The target is a bacterial DNA methyltransferase.

Target sequence: MAVIQLSPFSKKVIETILKIPKGKVATYKQIAELAGKPQGARGVSWILHSCSTTYKLPWHRVLNSQGRISFEVESRNYREQKKKLEKEGVEFSADGKLDLLKFQWSKRPAKSKSQASKPKMFS

Starting antibody Fv, numbered sequentially along each chain: VH: QVQLVQSGAEVKKPGSSVKVSCKASGYTLSDYGMNWVRQAPGQGLEYLGIIPSEIGLINYNEKFKGRVTITADKSTSTAYMELSSLRSEDTAVYYCARADYDESSGSLSIDVWGQGTMVTVSS VL: DVVMTQSPLSLPVTLGQPASISCRSSQSVFSGFSPPYAYWFQQRPGQSPRRLIYQNSKLSSGVPDRFSGSGSGTDFTLKISRVEAEDVGVYYCMQDTNGLPTFGQGTKLEIK

Folding the sequences together gives this model.
């Protein structure tokens, strides 16, 4: 049996991912920044690996800063993620890229900007 | 030349603690995770826990709840596992083993093992 | 938790003959983010484990090509096309679905 011990960063990552709206996406970098570690994008990938099942994360809504799914093209994971996003109305070009200007989740409302957790969240 | 070199064998009394070190060389410790696995004499491999690099998420085997502490020191490139309240059934070889998460496949890889540290718990 | 079940637990083999070890995962439903990969480790007598196979079928550096891995989903297999004396040892499968590795019980391969 497994017991997951979460840091403050890991908790914030999980909470942030759970808030991504249906039909929108977020990048690994965006989530890391919102969780207070701008250089923590790889950590977001580890958390998705370790925690997606346990916390029922909408992991399909997370992709890279190029607007691409990070899994190998044509892999089972790639097809599953793409299918889930398309069911939510997300569109991919023929080369597998989506338009982040159209589909990227807006940052949280002014409260998250005015509360500016980033300046007080030094790594 | 990735290498994991562990501290030497220990003989302990029941109720005491042991702290095993694992010095990493040939790579940057913080870029990878570290697993701790044990093997009682004549028995199979048993997972204790993992500290994924960079994120402060630690995943423990519940069997060891409250008795195992896993840490890492980036400045010395050394990972540690401490097991407290030792019992005779904790007699085992303790291994560290490097882990890497591959985003393109979505897989965790355990690729390099330390030489093992024998811990004997006897009255 | 995910349980990995190996079969057989004891495998006596004649030199030069093939060997096959099965491993089954108790997890039947996958999230898609944590795909069902198997890993295989060899532990020779008196030594640390070493990785033979990762991601179901990929051979680790320095591992002879008489070793192969296959399978997907919940069923995985390690094969040795022709067993050699140096192959004596215990073989473990492993899977990681929630960032917590779980190992099979081990299969002891012996030359009969």
């Amino acid at each position: 049996m497994a017991v997951i011990q979460l840091s403050p960063f890991s908790k914030k990552v999980i909470e942030t991912i759970l808030k991504i709206p249906k039909g929108k996406v977020a990048t690994y970098k965006q989530i890391a920044e919102l969780a207070g570690k701008p250089q923590g994008a790889r950590g977001v990938s580890w958390i998705l690996h370790s925690c997606s099942t346990t916390y029922k994360l909408p992991w399909h809504r997370v992709l890279n800063s190029q607007g691409r799914i990070s899994f190998e093209v044509e892999s089972r994971n790639y097809r599953e993620q793409k299918k889930k996003l398309e069911k939510e109305g997300v569109e991919f070009s023929a080369d597998g890229k989506l338009d982040l200007l159209k589909f990227q989740w807006s940052k949280r409302p002014a409260k998250s900007k005015s509360q500016a957790s980033k300046p007080k969240m030094f790594s | 030349q990735v290498q994991l070199v562990q501290s030497g064998a220990e003989v302990k009394k029941p109720g005491s603690s042991v702290k095993v070190s694992c010095k990493a060389s040939g790579y940057t410790l913080s870029d990878y995770g570290m697993n701790w696995v044990r093997q009682a004499p004549g028995q199979g491999l048993e997972y204790l826990g993992i500290i994924p690099s960079e994120i402060g998420l630690i995943n423990y085997n519940e069997k060891f709840k409250g008795r195992v502490t896993i840490t890492a020191d980036k400045s010395t490139s050394t990972a540690y596992m401490e097991l407290s309240s030792l019992r005779s059934e904790d007699t085992a070889v303790y291994y560290c083993a490097r882990a890497d998460y591959d985003e393109s496949s979505g897989s965790l890889s355990i690729d390099v093992w330390g030489q093992g540290t024998m811990v004997t718990v006897s009255s | 938790d995910v349980v990995m079940t190996q079969s057989p637990l004891s495998l006596p083999v004649t030199l030069g003959q093939p060997a096959s070890i099965s491993c089954r995962s108790s997890q039947s439903v996958f999230s898609g983010f944590s795909p069902p990969y198997a890993y295989w480790f060899q532990q020779r007598p008196g030594q640390s484990p070493r990785r033979l196979i990762y991601q179901n079928s990929k051979l680790s550096s320095g591992v002879p090509d008489r070793f192969s891995g296959s399978g997907s989903g919940t069923d995985f297999t390690l094969k040795i096309s022709r067993v050699e004396a140096e192959d004596v040892g215990v073989y473990y499968c492993m899977q990681d679905t929630n960032g917590l590795p779980t190992f099979g019980q081990g299969t002891k391969l012996e030359i009969k």

Every structure described here, and every gain, loss or lack of change in binding, is computed rather than measured.

## Design 1: heavy-chain G56F + light-chain D96E

Heavy-chain G56 grazes target Q5, L6 and S7, while light-chain D96 hydrogen-bonds to target H49. The pair is predicted to bind worse than the starting design, which remains the incumbent. E96 keeps the H49 bond and F56 rests on target G43, but heavy-chain I50 and I55 lose target W46. The added ring may displace its neighbors, though neither substitution is tested alone.

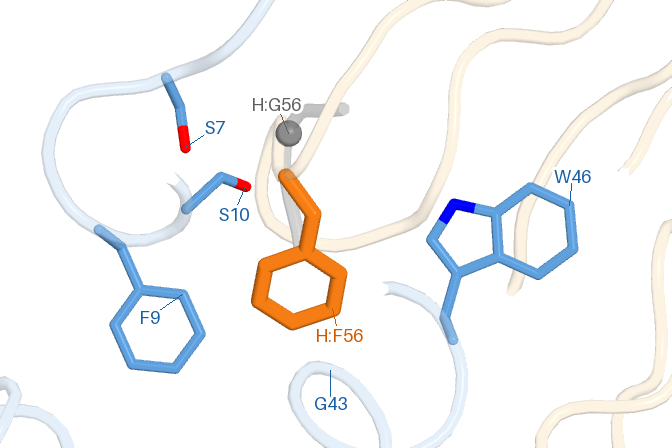
Heavy-chain G56F near target F9, G43 and W46, with the old side chain gray, the new one orange and target residues blue. Throughout, dashed lines are the polar contacts of just the one model drawn; some don't hold up in repeat predictions, and the text doesn't count them.

## Design 2: heavy-chain N59R + S105D + L108I

N59 lightly touches target V3 and I4, S105 brushes target F71, and L108 packs against target W46. This design ranks lower than the incumbent. R59 reaches target S50, I108 adds target H49, and D105 stays marginal, while light-chain G32 loses its backbone hydrogen bond to target N77. The contacts do not single out a cause.

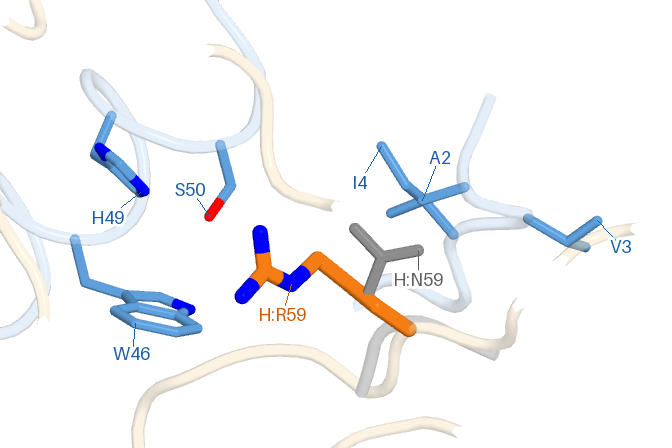
Heavy-chain N59R with target V3, I4, W46 and S50.

## Design 3: heavy-chain Y101T + L108I + light-chain F33M

Heavy-chain Y101 and L108 both lie against target W46, and light-chain F33 sits among target L48, H49, W59 and F71. Predicted binding is reduced. T101 and I108 still meet W46, and M33 trades H49 for target Y28. Giving up two aromatic rings plausibly leaves less surface buried.

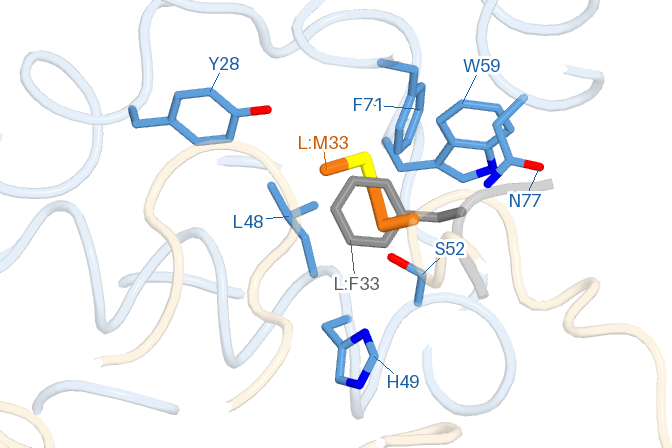
Light-chain F33M among target Y28, L48, H49, W59 and F71.

## Design 4: light-chain F30H

F30, in CDR-L1, has no consistent target contact. Predicted binding is essentially unchanged, and the incumbent stays. H30 packs against target R76 and N77 and hydrogen-bonds to N77 and E80, while light-chain S31 bonds to target T53. These bonds may only repay the cost of shedding water.

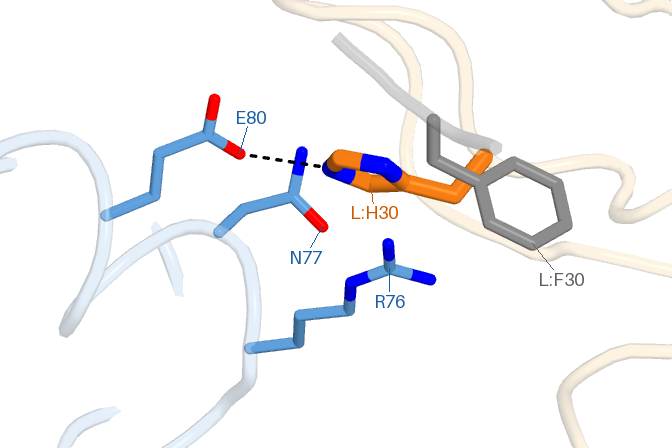
Light-chain F30H beside target R76, N77 and E80, with the old binder overlaid on the new pose.

## Design 5: heavy-chain E54Y

E54, in CDR-H2, makes glancing contact with target K37, R42 and G43. The design ranks about level with the incumbent and is not kept. Y54 finds no stable partner, although light-chain F30 now meets target R76. Position 54 seems to contribute little in this setting.

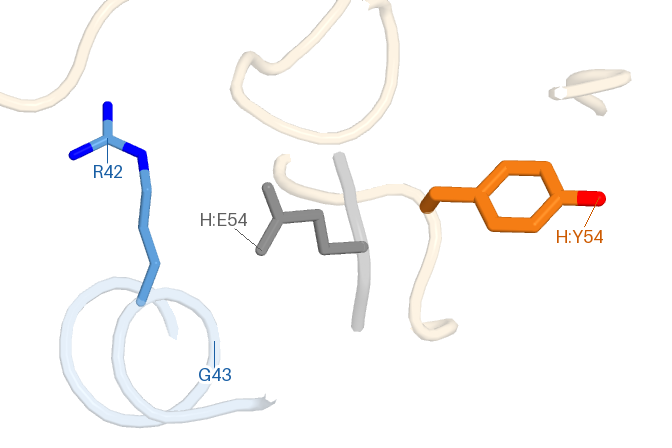
Heavy-chain E54Y near target R42 and G43.

## Design 6: light-chain L100R

L100, in CDR-L3, lies against M1 and A2 at the target's N-terminus. The substitution is predicted to strengthen binding, and this design becomes the incumbent. R100 retains only A2. Elsewhere, heavy-chain L108 gains target H49, light-chain F30 gains target R76, and a backbone hydrogen bond to target N77 appears at heavy-chain S105 as one disappears at light-chain G32. Arginine forms no salt bridge, so its benefit may come indirectly, through how the loops settle.

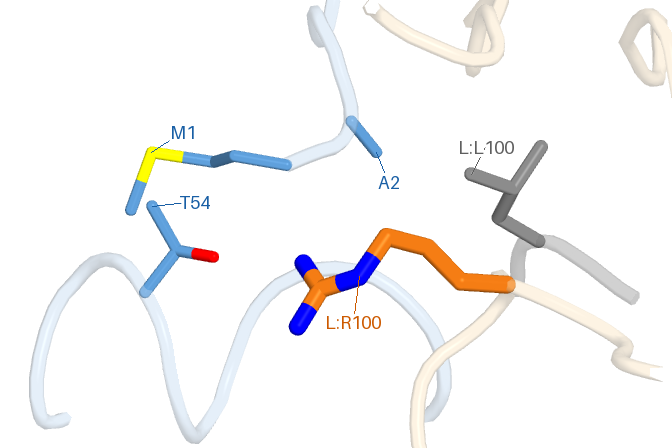
Light-chain L100R with target M1, A2 and T54.

## Design 7: heavy-chain L108I + light-chain F33W

Heavy-chain L108 touches target W46 and H49, and light-chain F33 occupies the target's L48, H49, W59 and F71 pocket, its backbone bonded to N77. The prediction is about even, so the incumbent holds. Both replacements preserve these contacts, and W33 adds target Y28. The pocket appears to accept a larger ring without rewarding it.

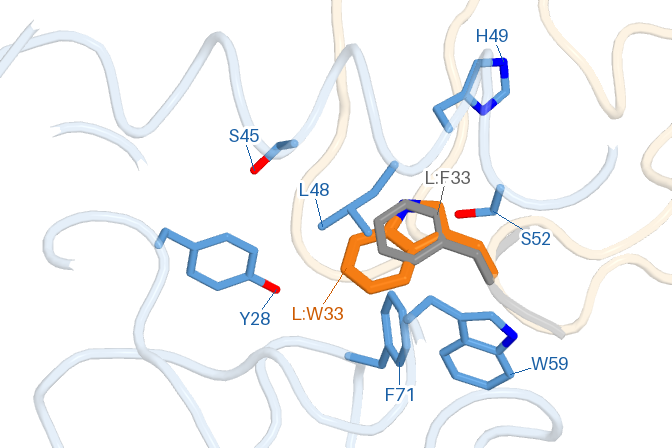
Light-chain F33W among target Y28, L48, H49, W59 and F71.

## Design 8: heavy-chain Y101D

Y101, in CDR-H3, covers target S45 and W46. The design is predicted to bind far worse. D101 gives up that packing for a salt bridge to target R42, and heavy-chain S104 and S105 lose their backbone hydrogen bonds to target E72 and N77. An ion pair apparently cannot replace nonpolar cover over W46, which may also help position the rest of the loop.

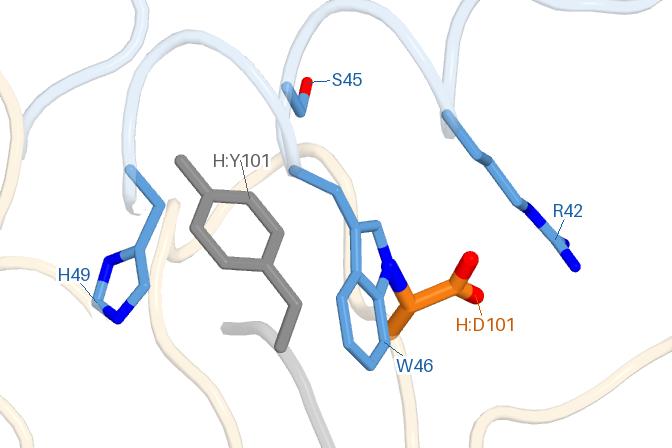
Heavy-chain Y101D with target R42, S45, W46 and H49.

## Design 9: heavy-chain I55R + I58T + S105R

I55 nestles among target F9, G43, W46 and I47, with backbone hydrogen bonds to S7 and S10. I58 pairs with the backbone of target Q5, and the S105 backbone bonds to target N77. This combination comes out far behind in the prediction. R55 keeps only the S7 bond and T58 loses its hold on Q5. New salt bridges, from R105 to target E72 and heavy-chain E54 to target K37, do not compensate. A charge at the hydrophobic site of position 55 is a likely cause, though it is not isolated.

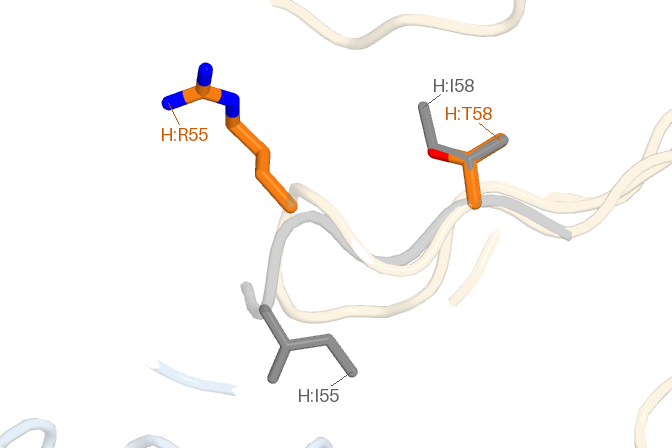
Heavy-chain I55R + I58T, with the old binder overlaid on the new pose and no target residue near enough to draw.

## Design 10: heavy-chain Y101R + light-chain R100L

Heavy-chain Y101 rests on target S45 and W46, and light-chain R100 on target A2. Predicted binding is sharply reduced. R101 touches W46 and hydrogen-bonds to target H49, and L100 regains target M1, but the two CDR-H3 backbone bonds lost in design 8 vanish again. Undoing L100R probably explains part of the drop, and a charge at 101 may add to it.

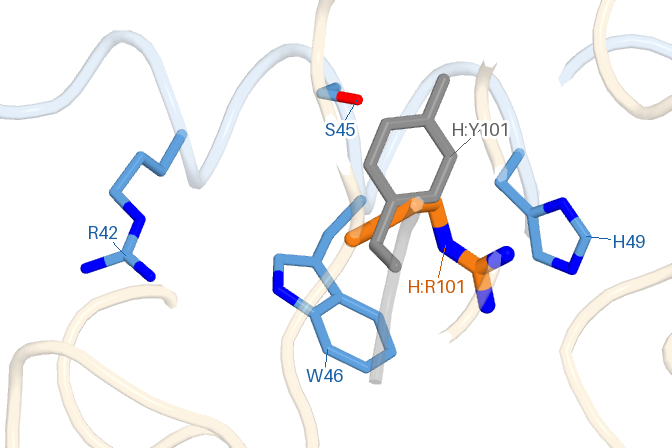
Heavy-chain Y101R with target R42, S45, W46 and H49.

## Design 11: light-chain F30H

In the current incumbent, F30 leans on target R76. This time histidine ranks lower. H30 keeps R76 and hydrogen-bonds to target E80, and heavy-chain E103 engages target S45, but heavy-chain S105 loses its bond to target N77. The starting design had no such bond to lose, which may explain the difference from design 4.

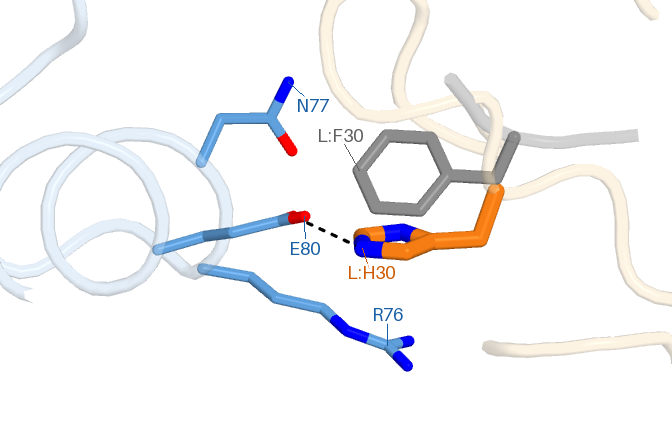
Light-chain F30H beside target R76, N77 and E80.

## Design 12: heavy-chain P52I + E103R + light-chain F30H

Heavy-chain P52 contacts target W46, heavy-chain E103 skims target S70 and F71, and light-chain F30 meets target R76. The design comes out ahead in the prediction, and all three substitutions enter the incumbent. I52 stays on W46, while R103 packs against target Y28 and S70 and hydrogen-bonds to S45. Heavy-chain G56 and N59 also gain contacts with target S7 and I4. Since H30 has no steady partner and did not help alone, the heavy-chain changes are the likelier source of the gain.

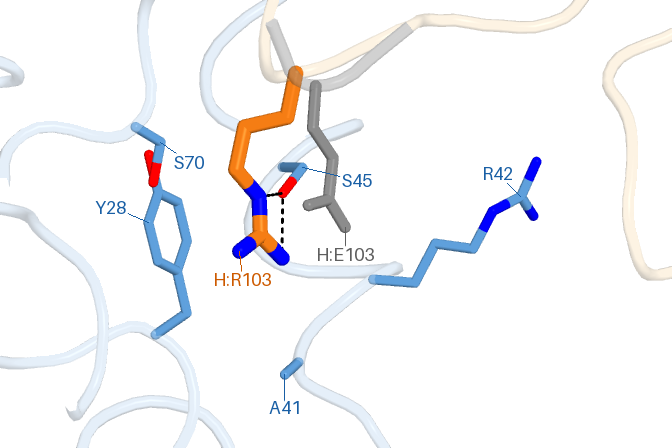
Heavy-chain E103R with target Y28, S45 and S70.

## Design 13: heavy-chain I55V + Y101L

I55 packs against target F9, G43 and I47, and Y101 against target S45, W46 and H49. Predicted binding is improved, making this the incumbent. V55 keeps its packing and its backbone bonds to target S7 and S10, and recovers W46. L101 covers the same residues as tyrosine did. The smaller hydrophobic side chains may fit together better around W46, though their separate contributions are unknown.

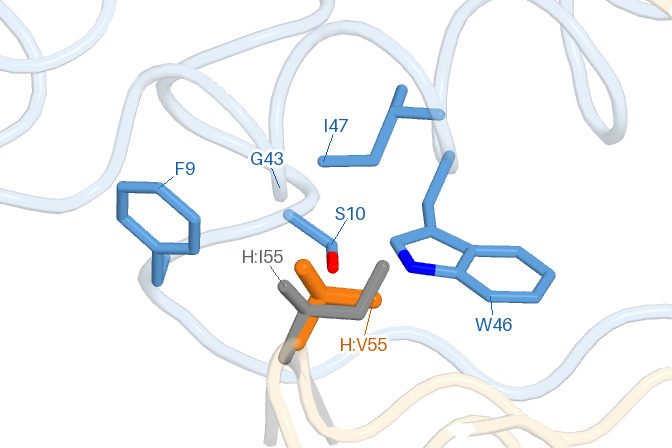
Heavy-chain I55V among target F9, G43, W46 and I47.

## Design 14: heavy-chain L57Y

L57, in CDR-H2, lies across target I4, L6 and S50. Tyrosine ranks about the same, so leucine stays. Y57 adds target C51, but heavy-chain N59 loses I4 and light-chain S31 loses its backbone bond to target W59. The gain and losses may cancel.

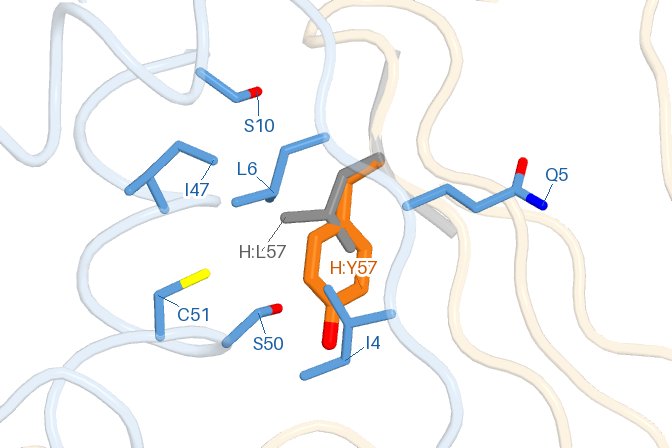
Heavy-chain L57Y with target I4, L6, S50 and C51.

## Design 15: light-chain G32N

G32 only brushes target W59, N77 and E80. Predicted binding hardly moves, and the incumbent is retained. N32 hydrogen-bonds to target T53 and, through its backbone, to N77, while light-chain S31 bonds to E80. As in design 4, extra polar contacts from CDR-L1 seem to bring little net benefit.

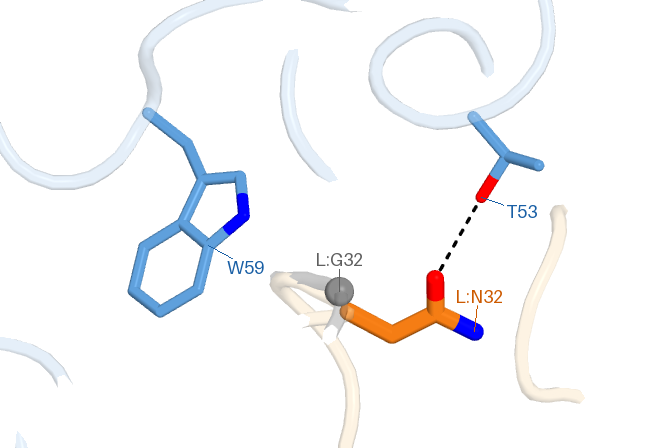
Light-chain G32N near target T53 and W59.

## Design 16: heavy-chain G33M + light-chain D96Q

Heavy-chain G33 scarcely reaches target W46, and light-chain D96 hydrogen-bonds to target H49. The pair roughly ties with the incumbent in the prediction and is set aside. M33 packs against W46, but Q96 has no lasting contact, and heavy-chain L57 loses target I4 and S50. The new packing, with hydrogen bonds gained in CDR-L1, may offset those losses.

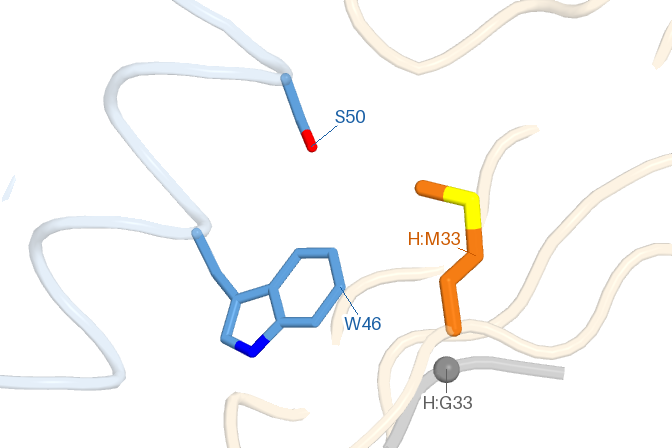
Heavy-chain G33M near target W46 and S50.

## Design 17: heavy-chain R103Y + light-chain S34G + G99Y

Heavy-chain R103 hydrogen-bonds to target S45, light-chain S34 bonds to target H49, and light-chain G99 grazes target H49 and S50. The design ranks far lower, leaving the incumbent in place. Y103 shifts its hydrogen bond to target R42, G34 loses H49, and Y99 presses on target W46, H49 and S50. Light-chain S31 loses its bond to target W59, and light-chain F33 and P35 lose target N77. CDR-L1 appears to loosen, perhaps through glycine's flexibility or crowding by Y99.

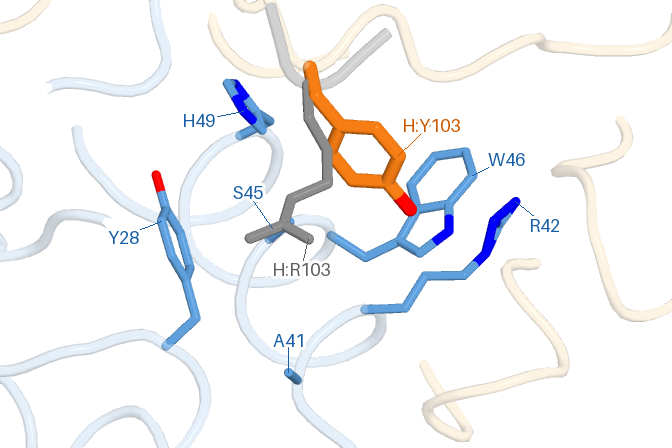
Heavy-chain R103Y with target Y28, R42 and S45.

## The final design

Design 13 is the best overall and is predicted to bind far better than the start, with a confidently modelled interface. It carries heavy-chain P52I + I55V + Y101L + E103R and light-chain F30H + L100R.

Final sequence: VH: QVQLVQSGAEVKKPGSSVKVSCKASGYTLSDYGMNWVRQAPGQGLEYLGIIISEVGLINYNEKFKGRVTITADKSTSTAYMELSSLRSEDTAVYYCARADLDRSSGSLSIDVWGQGTMVTVSS VL: DVVMTQSPLSLPVTLGQPASISCRSSQSVHSGFSPPYAYWFQQRPGQSPRRLIYQNSKLSSGVPDRFSGSGSGTDFTLKISRVEAEDVGVYYCMQDTNGRPTFGQGTKLEIK

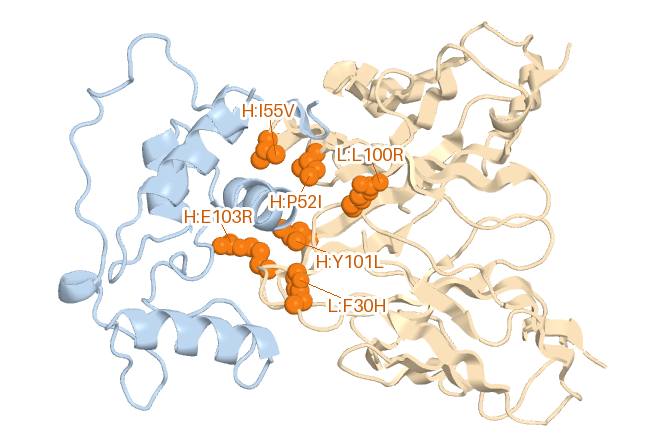
The whole final complex, with the target pale blue, the binder pale orange and side chains that differ from the start as orange spheres.

## What this target wants

The predictions favor hydrophobic cover around target W46, supplied by heavy-chain I52, V55, L101 and L108. Position 55 suits a compact branched side chain against target F9 and I47, and position 101 suits a substantial uncharged one, leucine or tyrosine. Alongside them, the backbones of heavy-chain G56, I58 and Y60 pair with target S7, Q5 and V3, an arrangement worth preserving.

The pocket formed by target L48, H49, W59 and F71 appears to prefer an aromatic residue at light-chain 33, with polar light-chain S34 and D96 bonding to H49. Arginine is favored over leucine at light-chain 100, the only gain traced to a single substitution. Arginine at heavy-chain 103, bonded to target S45, also looks useful, though that evidence comes from combinations.

The predictions argue against charge at heavy-chain 101 and, less directly, against charge at heavy-chain 55 or bulky rings replacing heavy-chain G56 and light-chain G99. Extra hydrogen bonds from light-chain 30 and 32 bring no predicted gain, and designs that gain salt bridges while surrendering hydrophobic packing rank far lower.